# Editing an antibody against a Desulfofustis ankyrin repeat-containing protein

A tryptophan, with its broad double ring, sits on a helix at this site on an ankyrin repeat-containing protein from Desulfofustis. The binder is an antibody Fv. All structures and binding outcomes here come from computational prediction, not experiment.

Target: MSGTGKTRERIKAKAWMVLNRIRQVDIQKALDFTHDTQVTETLRGIRNNRAVLQYLLDAGCPADYLHLPEDMKQPTERTAQ

Starting antibody: VH: EVQLQESGPSLVKPSQTLSLTCSVTGDSITSRFWSWIRKFPGNKLEYMGYIDYGGLTNYHPSLKSRISITRDTSKNQYYLQLNSVTTEDTATYYCARLIMDYWGQGTSVTVSS VL: DIVLTQSPATLSVTPGDSVSLSCRASQSVLEVLHWYQQKSHESPRLLIKYASTLDSGIPSRFSGSGSGTDFTLSINSVETEDFGMYFCQQNFPILRTFGGGTKLEIK

Modelled complex:
Amino acid sequence: MSGTGKTRERIKAKAWMVLNRIRQVDIQKALDFTHDTQVTETLRGIRNNRAVLQYLLDAGCPADYLHLPEDMKQPTERTAQ
Amino acid sequence: EVQLQESGPSLVKPSQTLSLTCSVTGDSITSRFWSWIRKFPGNKLEYMGYIDYGGLTNYHPSLKSRISITRDTSKNQYYLQLNSVTTEDTATYYCARLIMDYWGQGTSVTVSS
Amino acid sequence: DIVLTQSPATLSVTPGDSVSLSCRASQSVLEVLHWYQQKSHESPRLLIKYASTLDSGIPSRFSGSGSGTDFTLSINSVETEDFGMYFCQQNFPILRTFGGGTKLEIK
Repeated sequence: MSGTGKTRERIKAKAWMVLNRIRQVDIQKALDFTHDTQVTETLRGIRNNRAVLQYLLDAGCPADYLHLPEDMKQPTERTAQ
Repeated sequence: EVQLQESGPSLVKPSQTLSLTCSVTGDSITSRFWSWIRKFPGNKLEYMGYIDYGGLTNYHPSLKSRISITRDTSKNQYYLQLNSVTTEDTATYYCARLIMDYWGQGTSVTVSS
Repeated sequence: DIVLTQSPATLSVTPGDSVSLSCRASQSVLEVLHWYQQKSHESPRLLIKYASTLDSGIPSRFSGSGSGTDFTLSINSVETEDFGMYFCQQNFPILRTFGGGTKLEIK
């Protein structure tokens, strides 16, 4: 999977969330998750829930903080039209 | 294809509440983050706040006591309320997706007695 | 607050010239810096996101570079439709702020 080990906690993303007053429960509610597990485990680096990662990208979290899996990285060869 | 359009009064008296509407077409307001930005005389732009997928808000700290952003998902609209305005709130107000790839046309608001 | 200082304030050029516009941040914003164009009586238009990525539909004569505190927007062979205001905007770590703008005008 993406990342450099079996748990690669997204510490910078969590710090960024605190500074931007985004709580994990806010993400849970916005994505209509019944439980907080997908959010919590994604931030701990156990999972790569794409909806959680996309929420943080949409909120303005730096991509480098999110340890994005390859399928979420920007295309490198697109023409500018 | 995504279009945003602001509407509301062009003149507001000091101490009143400024209320603006952003109408969105071509996208659902429940699938993106939506923001308000204003441009003061002299070309200074200021980010004001946003509303997220679930209707939760995040505001610029300097406005936190006066600002409210809400939405009506059945109308695909979101709203700005700015309380207790002064002449320093005179600006052109824009709605935009938070990543600012789509902006409304802007609406000029003057705060004057 | 992170202050973005754009220079020059005004840049007078002839169509066909190549130009560079500067945006300097008071502290590192990593690569989370975006460039916008605003023509008279229009809303801003996103040109460059994350310092160097062209937004969809933007002509390839526009390019962006830089990271940390020093950023550049370049226009290779300015066209008549390129005249207007250019703003940089940071989104890191908190509070989105804009630069004061550079006016690109015909000489």

Numbering runs sequentially along each chain. Each mutant is compared with the parent, the best design so far.

## Heavy-chain G to W at position 54, light-chain E to G at position 31

Heavy-chain G54 grazes target A30, and light-chain E31 lies near the like-charged target D64. What follows from adding bulk and removing charge?

Prediction: The mutant comes out behind, with no reliable pose. Either edit could be responsible.

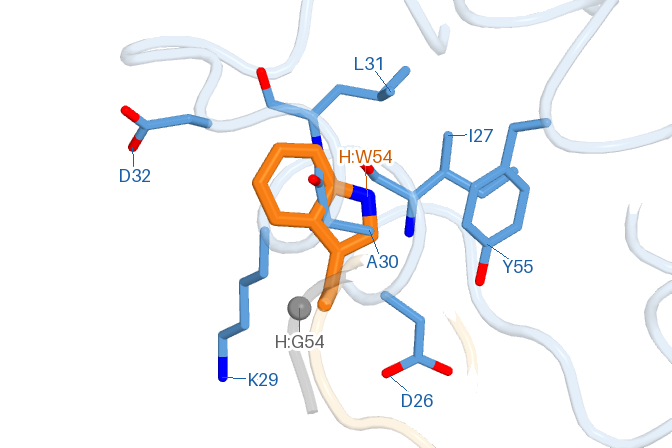
Heavy-chain G to W at position 54, overlaid on the parent's pose near target A30 and L31, with the old side chain gray, the new orange and the target blue. Throughout, dashed lines are the polar contacts of just the one model drawn; the description keeps to bonds found in a majority of the models.

## Light-chain N to S at position 91

N91, in CDR-L3, brushes target G60. Does a shorter polar residue suit it?

Prediction: Predicted affinity decreases and the pose becomes uncertain. So faint a contact does not explain why.

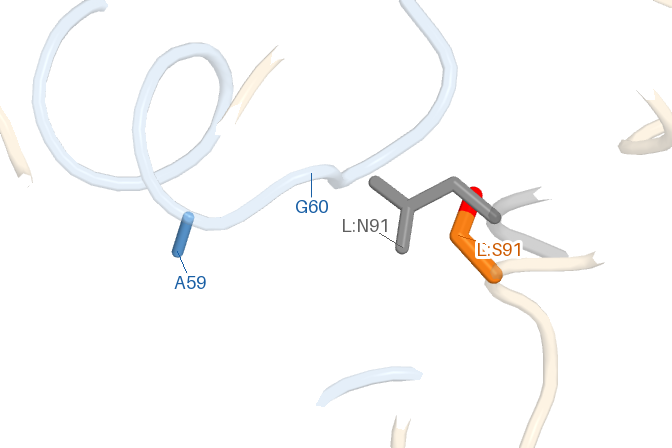
Light-chain N to S at position 91, near target A59 and G60.

## Heavy-chain Y to R at position 53

Y53, in CDR-H2, packs against target L31, Y55 and D58 and hydrogen-bonds to D58. Can a positive charge replace the ring?

Prediction: The mutant falls behind, without a dependable pose. Arginine could pair with aspartate, but may fit this helical surface poorly.

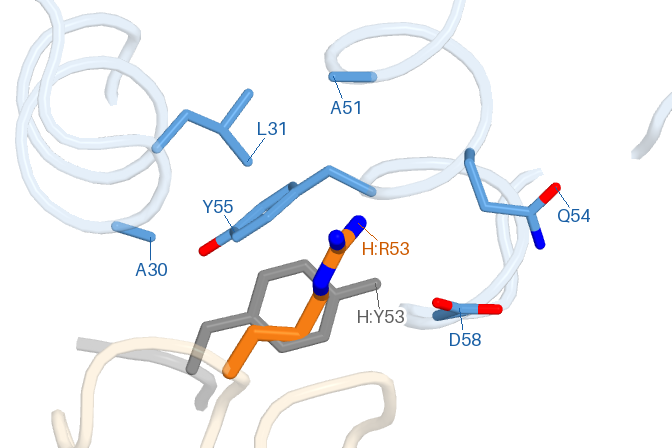
Heavy-chain Y to R at position 53, near target L31, Y55 and D58.

## Light-chain Y to Q at position 50

Y50, in CDR-L2, has no lasting target contact. Does a slimmer amide matter here?

Prediction: Predicted affinity increases greatly, and this mutant becomes the parent. Q50 has no lasting contact either, but the pose shifts. Removing the ring may let the antibody settle differently.

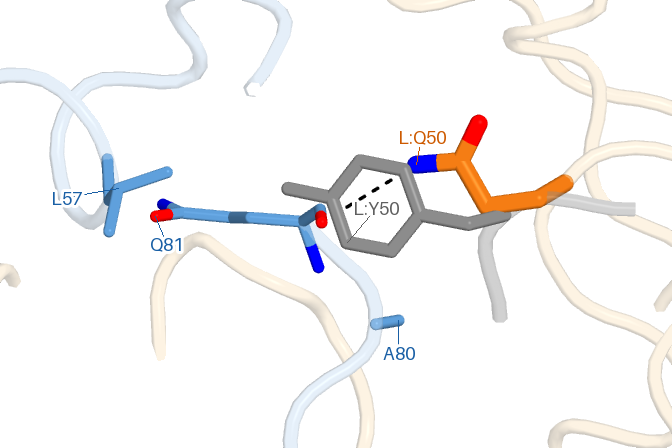
Light-chain Y to Q at position 50, with target L57, A80 and Q81.

## Light-chain I to V at position 94

I94, in CDR-L3, rests on target L19 and N20. What does one carbon fewer do?

Prediction: The mutant comes out behind. Valine touches the same residues, perhaps less snugly.

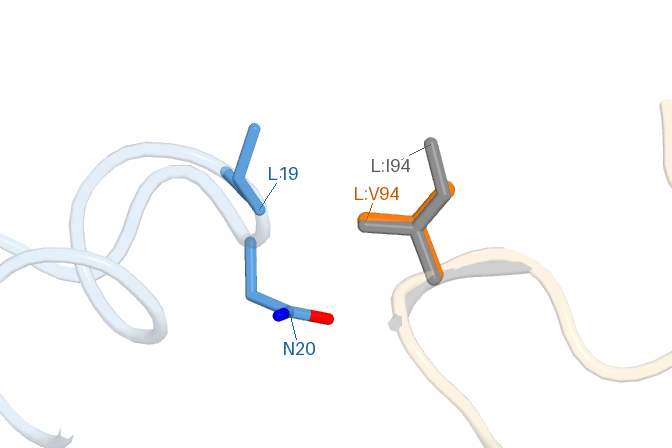
Light-chain I to V at position 94, beside target L19 and N20.

## Heavy-chain Y to T at position 53

Y53 still lies against target L31, Y55 and D58. How does a small, branched residue fare?

Prediction: The edit is predicted to destabilize the complex severely, leaving no reliable pose. Threonine probably cannot replace the ring's contacts in this parent.

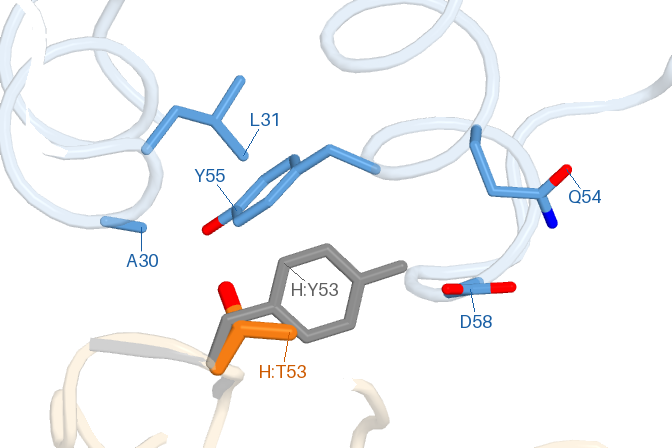
Heavy-chain Y to T at position 53, near target L31, Y55 and D58.

## Light-chain F to Y at position 92

F92, in CDR-L3, nestles against target W16, P62 and Y65. What does an added hydroxyl do?

Prediction: Predicted affinity decreases sharply and the pose is unresolved. This largely nonpolar patch may offer the hydroxyl neither room nor a partner.

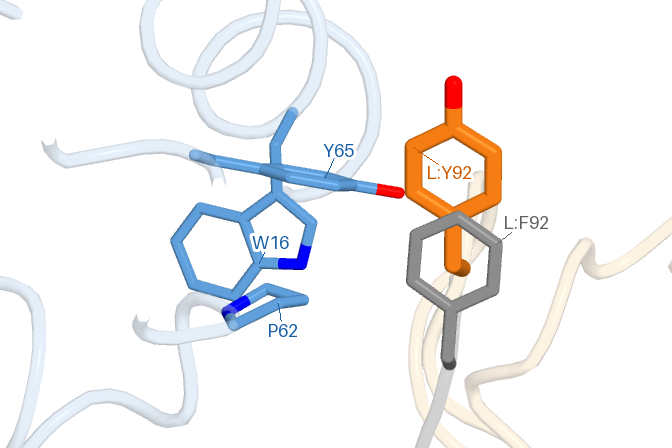
Light-chain F to Y at position 92, among target W16, P62 and Y65.

## Heavy-chain N to Q at position 58, light-chain E to S at position 31

Heavy-chain N58 hydrogen-bonds to target R21 and the N20 backbone, while light-chain E31 now lacks a stable contact. How do a longer amide and a lost charge combine?

Prediction: The mutant lands far behind, with no trustworthy pose. The two effects cannot be separated.

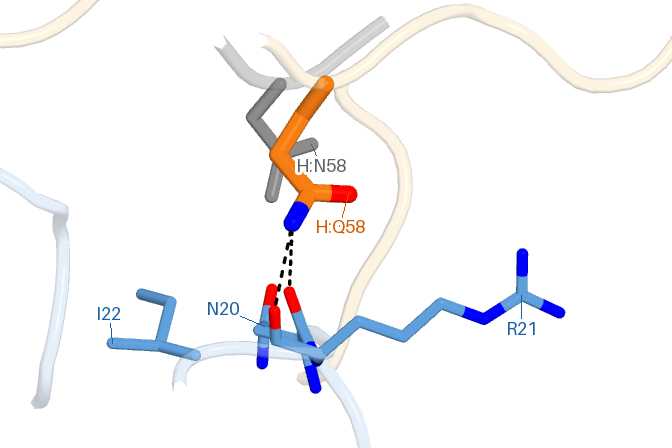
Heavy-chain N to Q at position 58, near target N20, R21 and I22.

## Heavy-chain Y to T at position 53, light-chain D to E at position 55

Heavy-chain Y53 covers target L31, Y55 and D58, and light-chain D55 has no regular partner. Does a longer acid alter threonine's effect?

Prediction: Predicted affinity again decreases steeply, with no clear pose. Threonine alone does likewise, making it the likely cause.

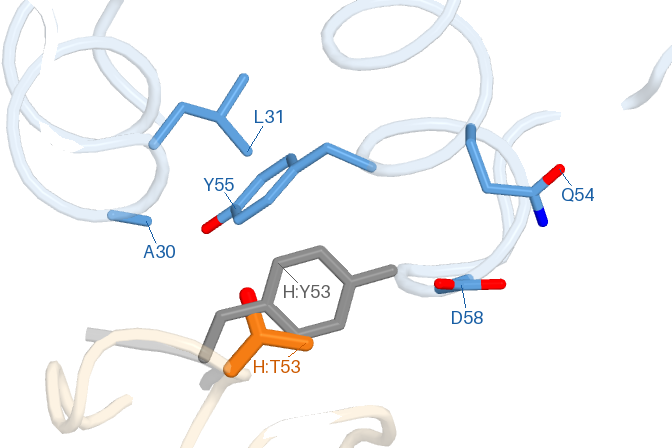
Heavy-chain Y to T at position 53, near target L31, Y55 and D58.

## Light-chain P to N at position 93

The backbone of P93 hydrogen-bonds to target W16 and N20. What happens when CDR-L3 trades proline for an amide?

Prediction: The mutant comes out far ahead and becomes the parent. The pose shifts and N93 packs on target L19. Light-chain V32 and Q50 gain contact with target P62, and heavy-chain I99 with target D58. Heavy-chain N58 and Y59 lose their bonds to target R21, and light-chain F92 leaves target W16. Without proline's constraint, the loop may seat better.

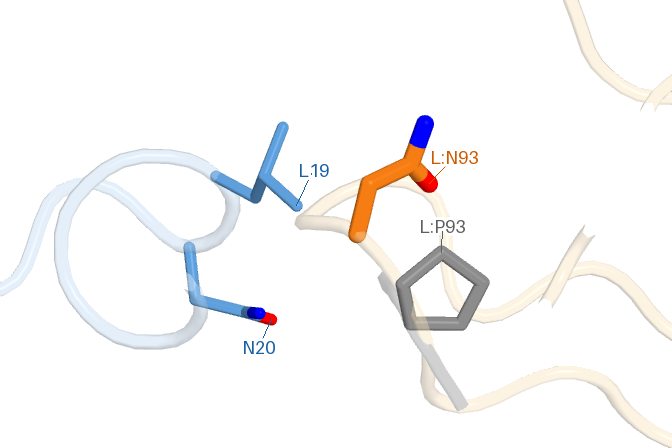
Light-chain P to N at position 93, beside target L19 and N20.

## Heavy-chain Y to N at position 53 and N to Q at position 58

Y53 retains its contacts with target L31, Y55 and D58, and N58 bonds to the target N20 backbone. How do these two amides fare?

Prediction: The pair is predicted to stabilize the complex and is carried forward. N53 touches only target Y55, while Q58 bonds to the backbones of target N20 and R21. Glutamine's reach may help, but neither edit is isolated. The ring is evidently dispensable in this setting.

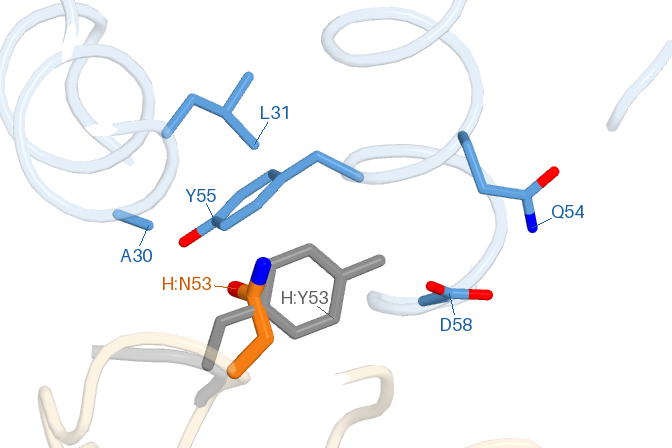
Heavy-chain Y to N at position 53, near target L31, Y55 and D58.

## Heavy-chain Q to M at position 58

Q58 hydrogen-bonds to the backbone at target N20 and R21. Can a nonpolar side chain of similar length serve?

Prediction: Predicted affinity decreases greatly. Methionine packs on target R21 but loses both bonds, suggesting that the amide matters.

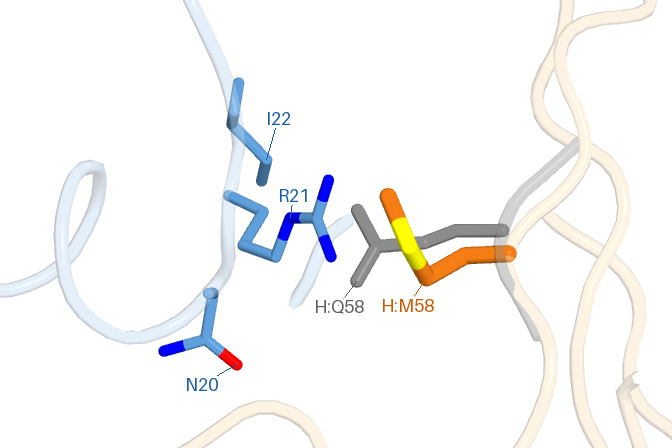
Heavy-chain Q to M at position 58, near target N20, R21 and I22.

## Heavy-chain Y to Q at position 102

Y102, in CDR-H3, leans on target T79 and bonds to its backbone. What does swapping the ring do?

Prediction: The mutant is about level with the parent, which stays. Q102 keeps no steady contact, so this interaction seems to add little.

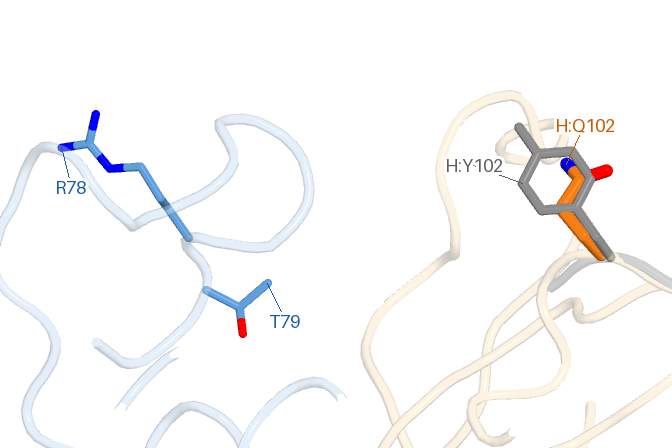
Heavy-chain Y to Q at position 102, near target R78 and T79.

## Light-chain D to E at position 55

D55, in CDR-L2, now forms a salt bridge with target R78. Does the acid's length matter?

Prediction: Predicted affinity hardly moves, and the edit is not kept. The bridge disappears, so it is probably of little value.

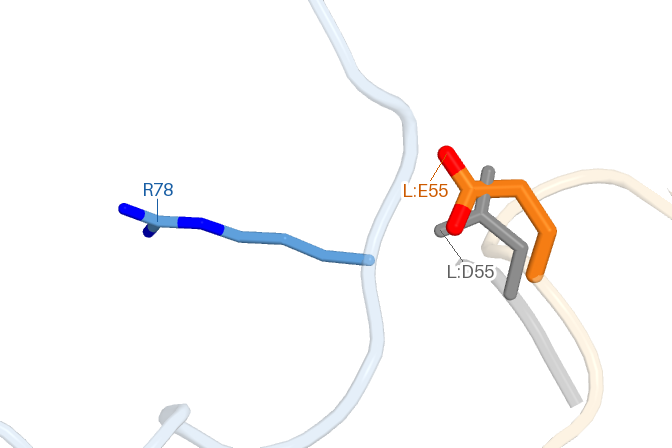
Light-chain D to E at position 55, with target R78.

## Heavy-chain S to L at position 31

S31, in CDR-H1, skims target D58. What does a larger, nonpolar residue bring?

Prediction: The two designs roughly tie, and serine stays. Leucine also just skims target D58, apparently finding little to pack against.

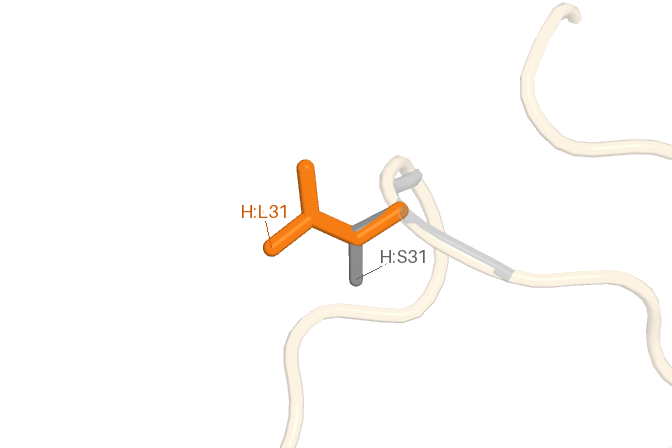
Heavy-chain S to L at position 31, with no target residue close enough to draw.

## Light-chain Q to Y at position 50 and D to E at position 55

Q50 now packs on target P62 and hydrogen-bonds to target D64, while D55 pairs with target R78. How does the original ring fare alongside a longer acid?

Prediction: The mutant falls far behind. Y50 keeps target P62 but trades the D64 bond for one to the G60 backbone, and E55 loses the bridge. Since E55 alone is neutral, tyrosine is the likely cause.

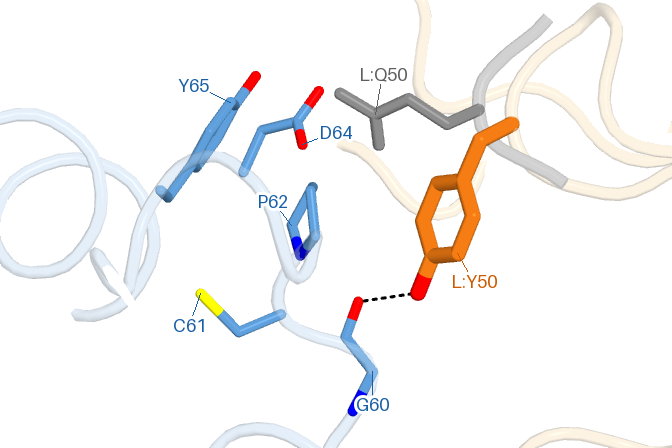
Light-chain Q to Y at position 50, near target G60, P62 and D64.

## Heavy-chain I to T at position 99

I99, in CDR-H3, rests against target D58. How does a smaller, polar residue compare?

Prediction: Predicted affinity is essentially unchanged, and isoleucine stays. Threonine keeps the contact, which seems not to need a fully nonpolar partner.

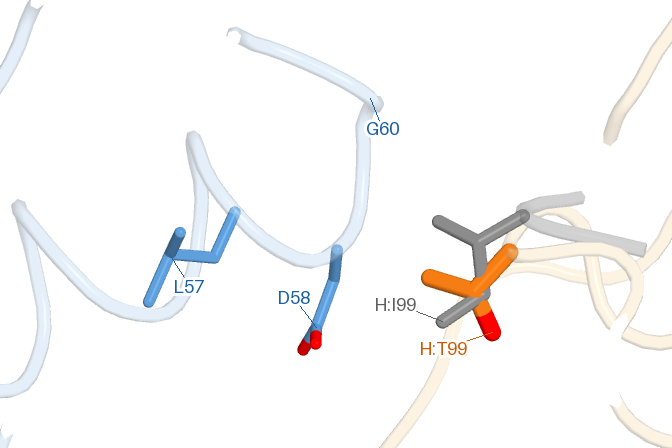
Heavy-chain I to T at position 99, near target L57, D58 and G60.

## Heavy-chain L to R at position 56

L56, in CDR-H2, packs against target D26. What does an opposite charge do here?

Prediction: The mutant draws about even and is not kept. Arginine only grazes target D26 and forms no salt bridge, perhaps because water competes.

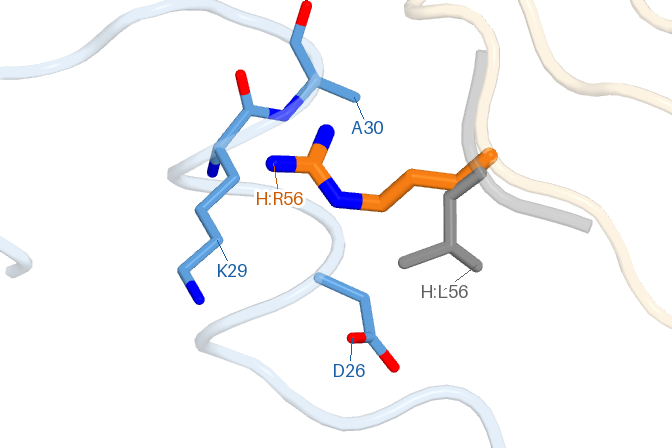
Heavy-chain L to R at position 56, near target D26, K29 and A30.

## What the predictions favor for this target

The best design carries light-chain Q50 and N93 with heavy-chain N53 and Q58. It comes out far ahead of the start in the prediction, with a confidently modelled interface.

Final antibody: VH: EVQLQESGPSLVKPSQTLSLTCSVTGDSITSRFWSWIRKFPGNKLEYMGYIDNGGLTQYHPSLKSRISITRDTSKNQYYLQLNSVTTEDTATYYCARLIMDYWGQGTSVTVSS VL: DIVLTQSPATLSVTPGDSVSLSCRASQSVLEVLHWYQQKSHESPRLLIKQASTLDSGIPSRFSGSGSGTDFTLSINSVETEDFGMYFCQQNFNILRTFGGGTKLEIK

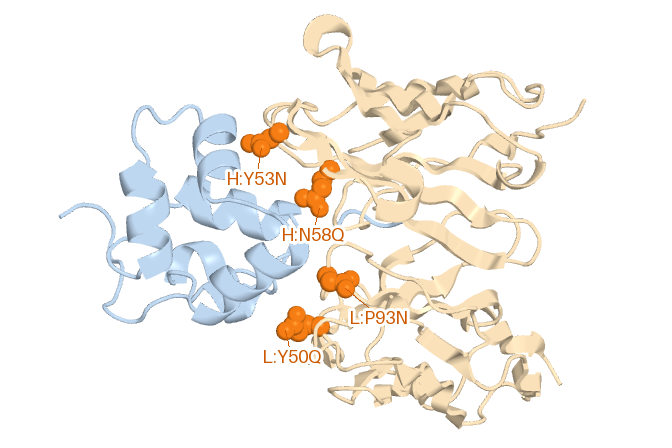
The final complex, with the target pale blue, the antibody pale orange and the changed side chains as orange spheres.

Around target L19, N20 and R21, the predictions favor an amide at heavy-chain 58 that reaches the backbone, asparagine over proline at light-chain 93, and isoleucine over valine at light-chain 94. Beside target P62 and D64, they favor glutamine over tyrosine at light-chain 50. Heavy-chain F33, D52 and L98 and light-chain R96 hold the patch around target Y55 and A59 in both the starting and final models, though their importance is untested.

The predictions disfavor methionine at heavy-chain 58 and, in earlier parents, serine at light-chain 91, tyrosine at light-chain 92, and arginine or threonine at heavy-chain 53. Contacts with target D26, R78 and T79 appear more forgiving. Because the pose shifts along the way, each preference is safest in the parent where it appears.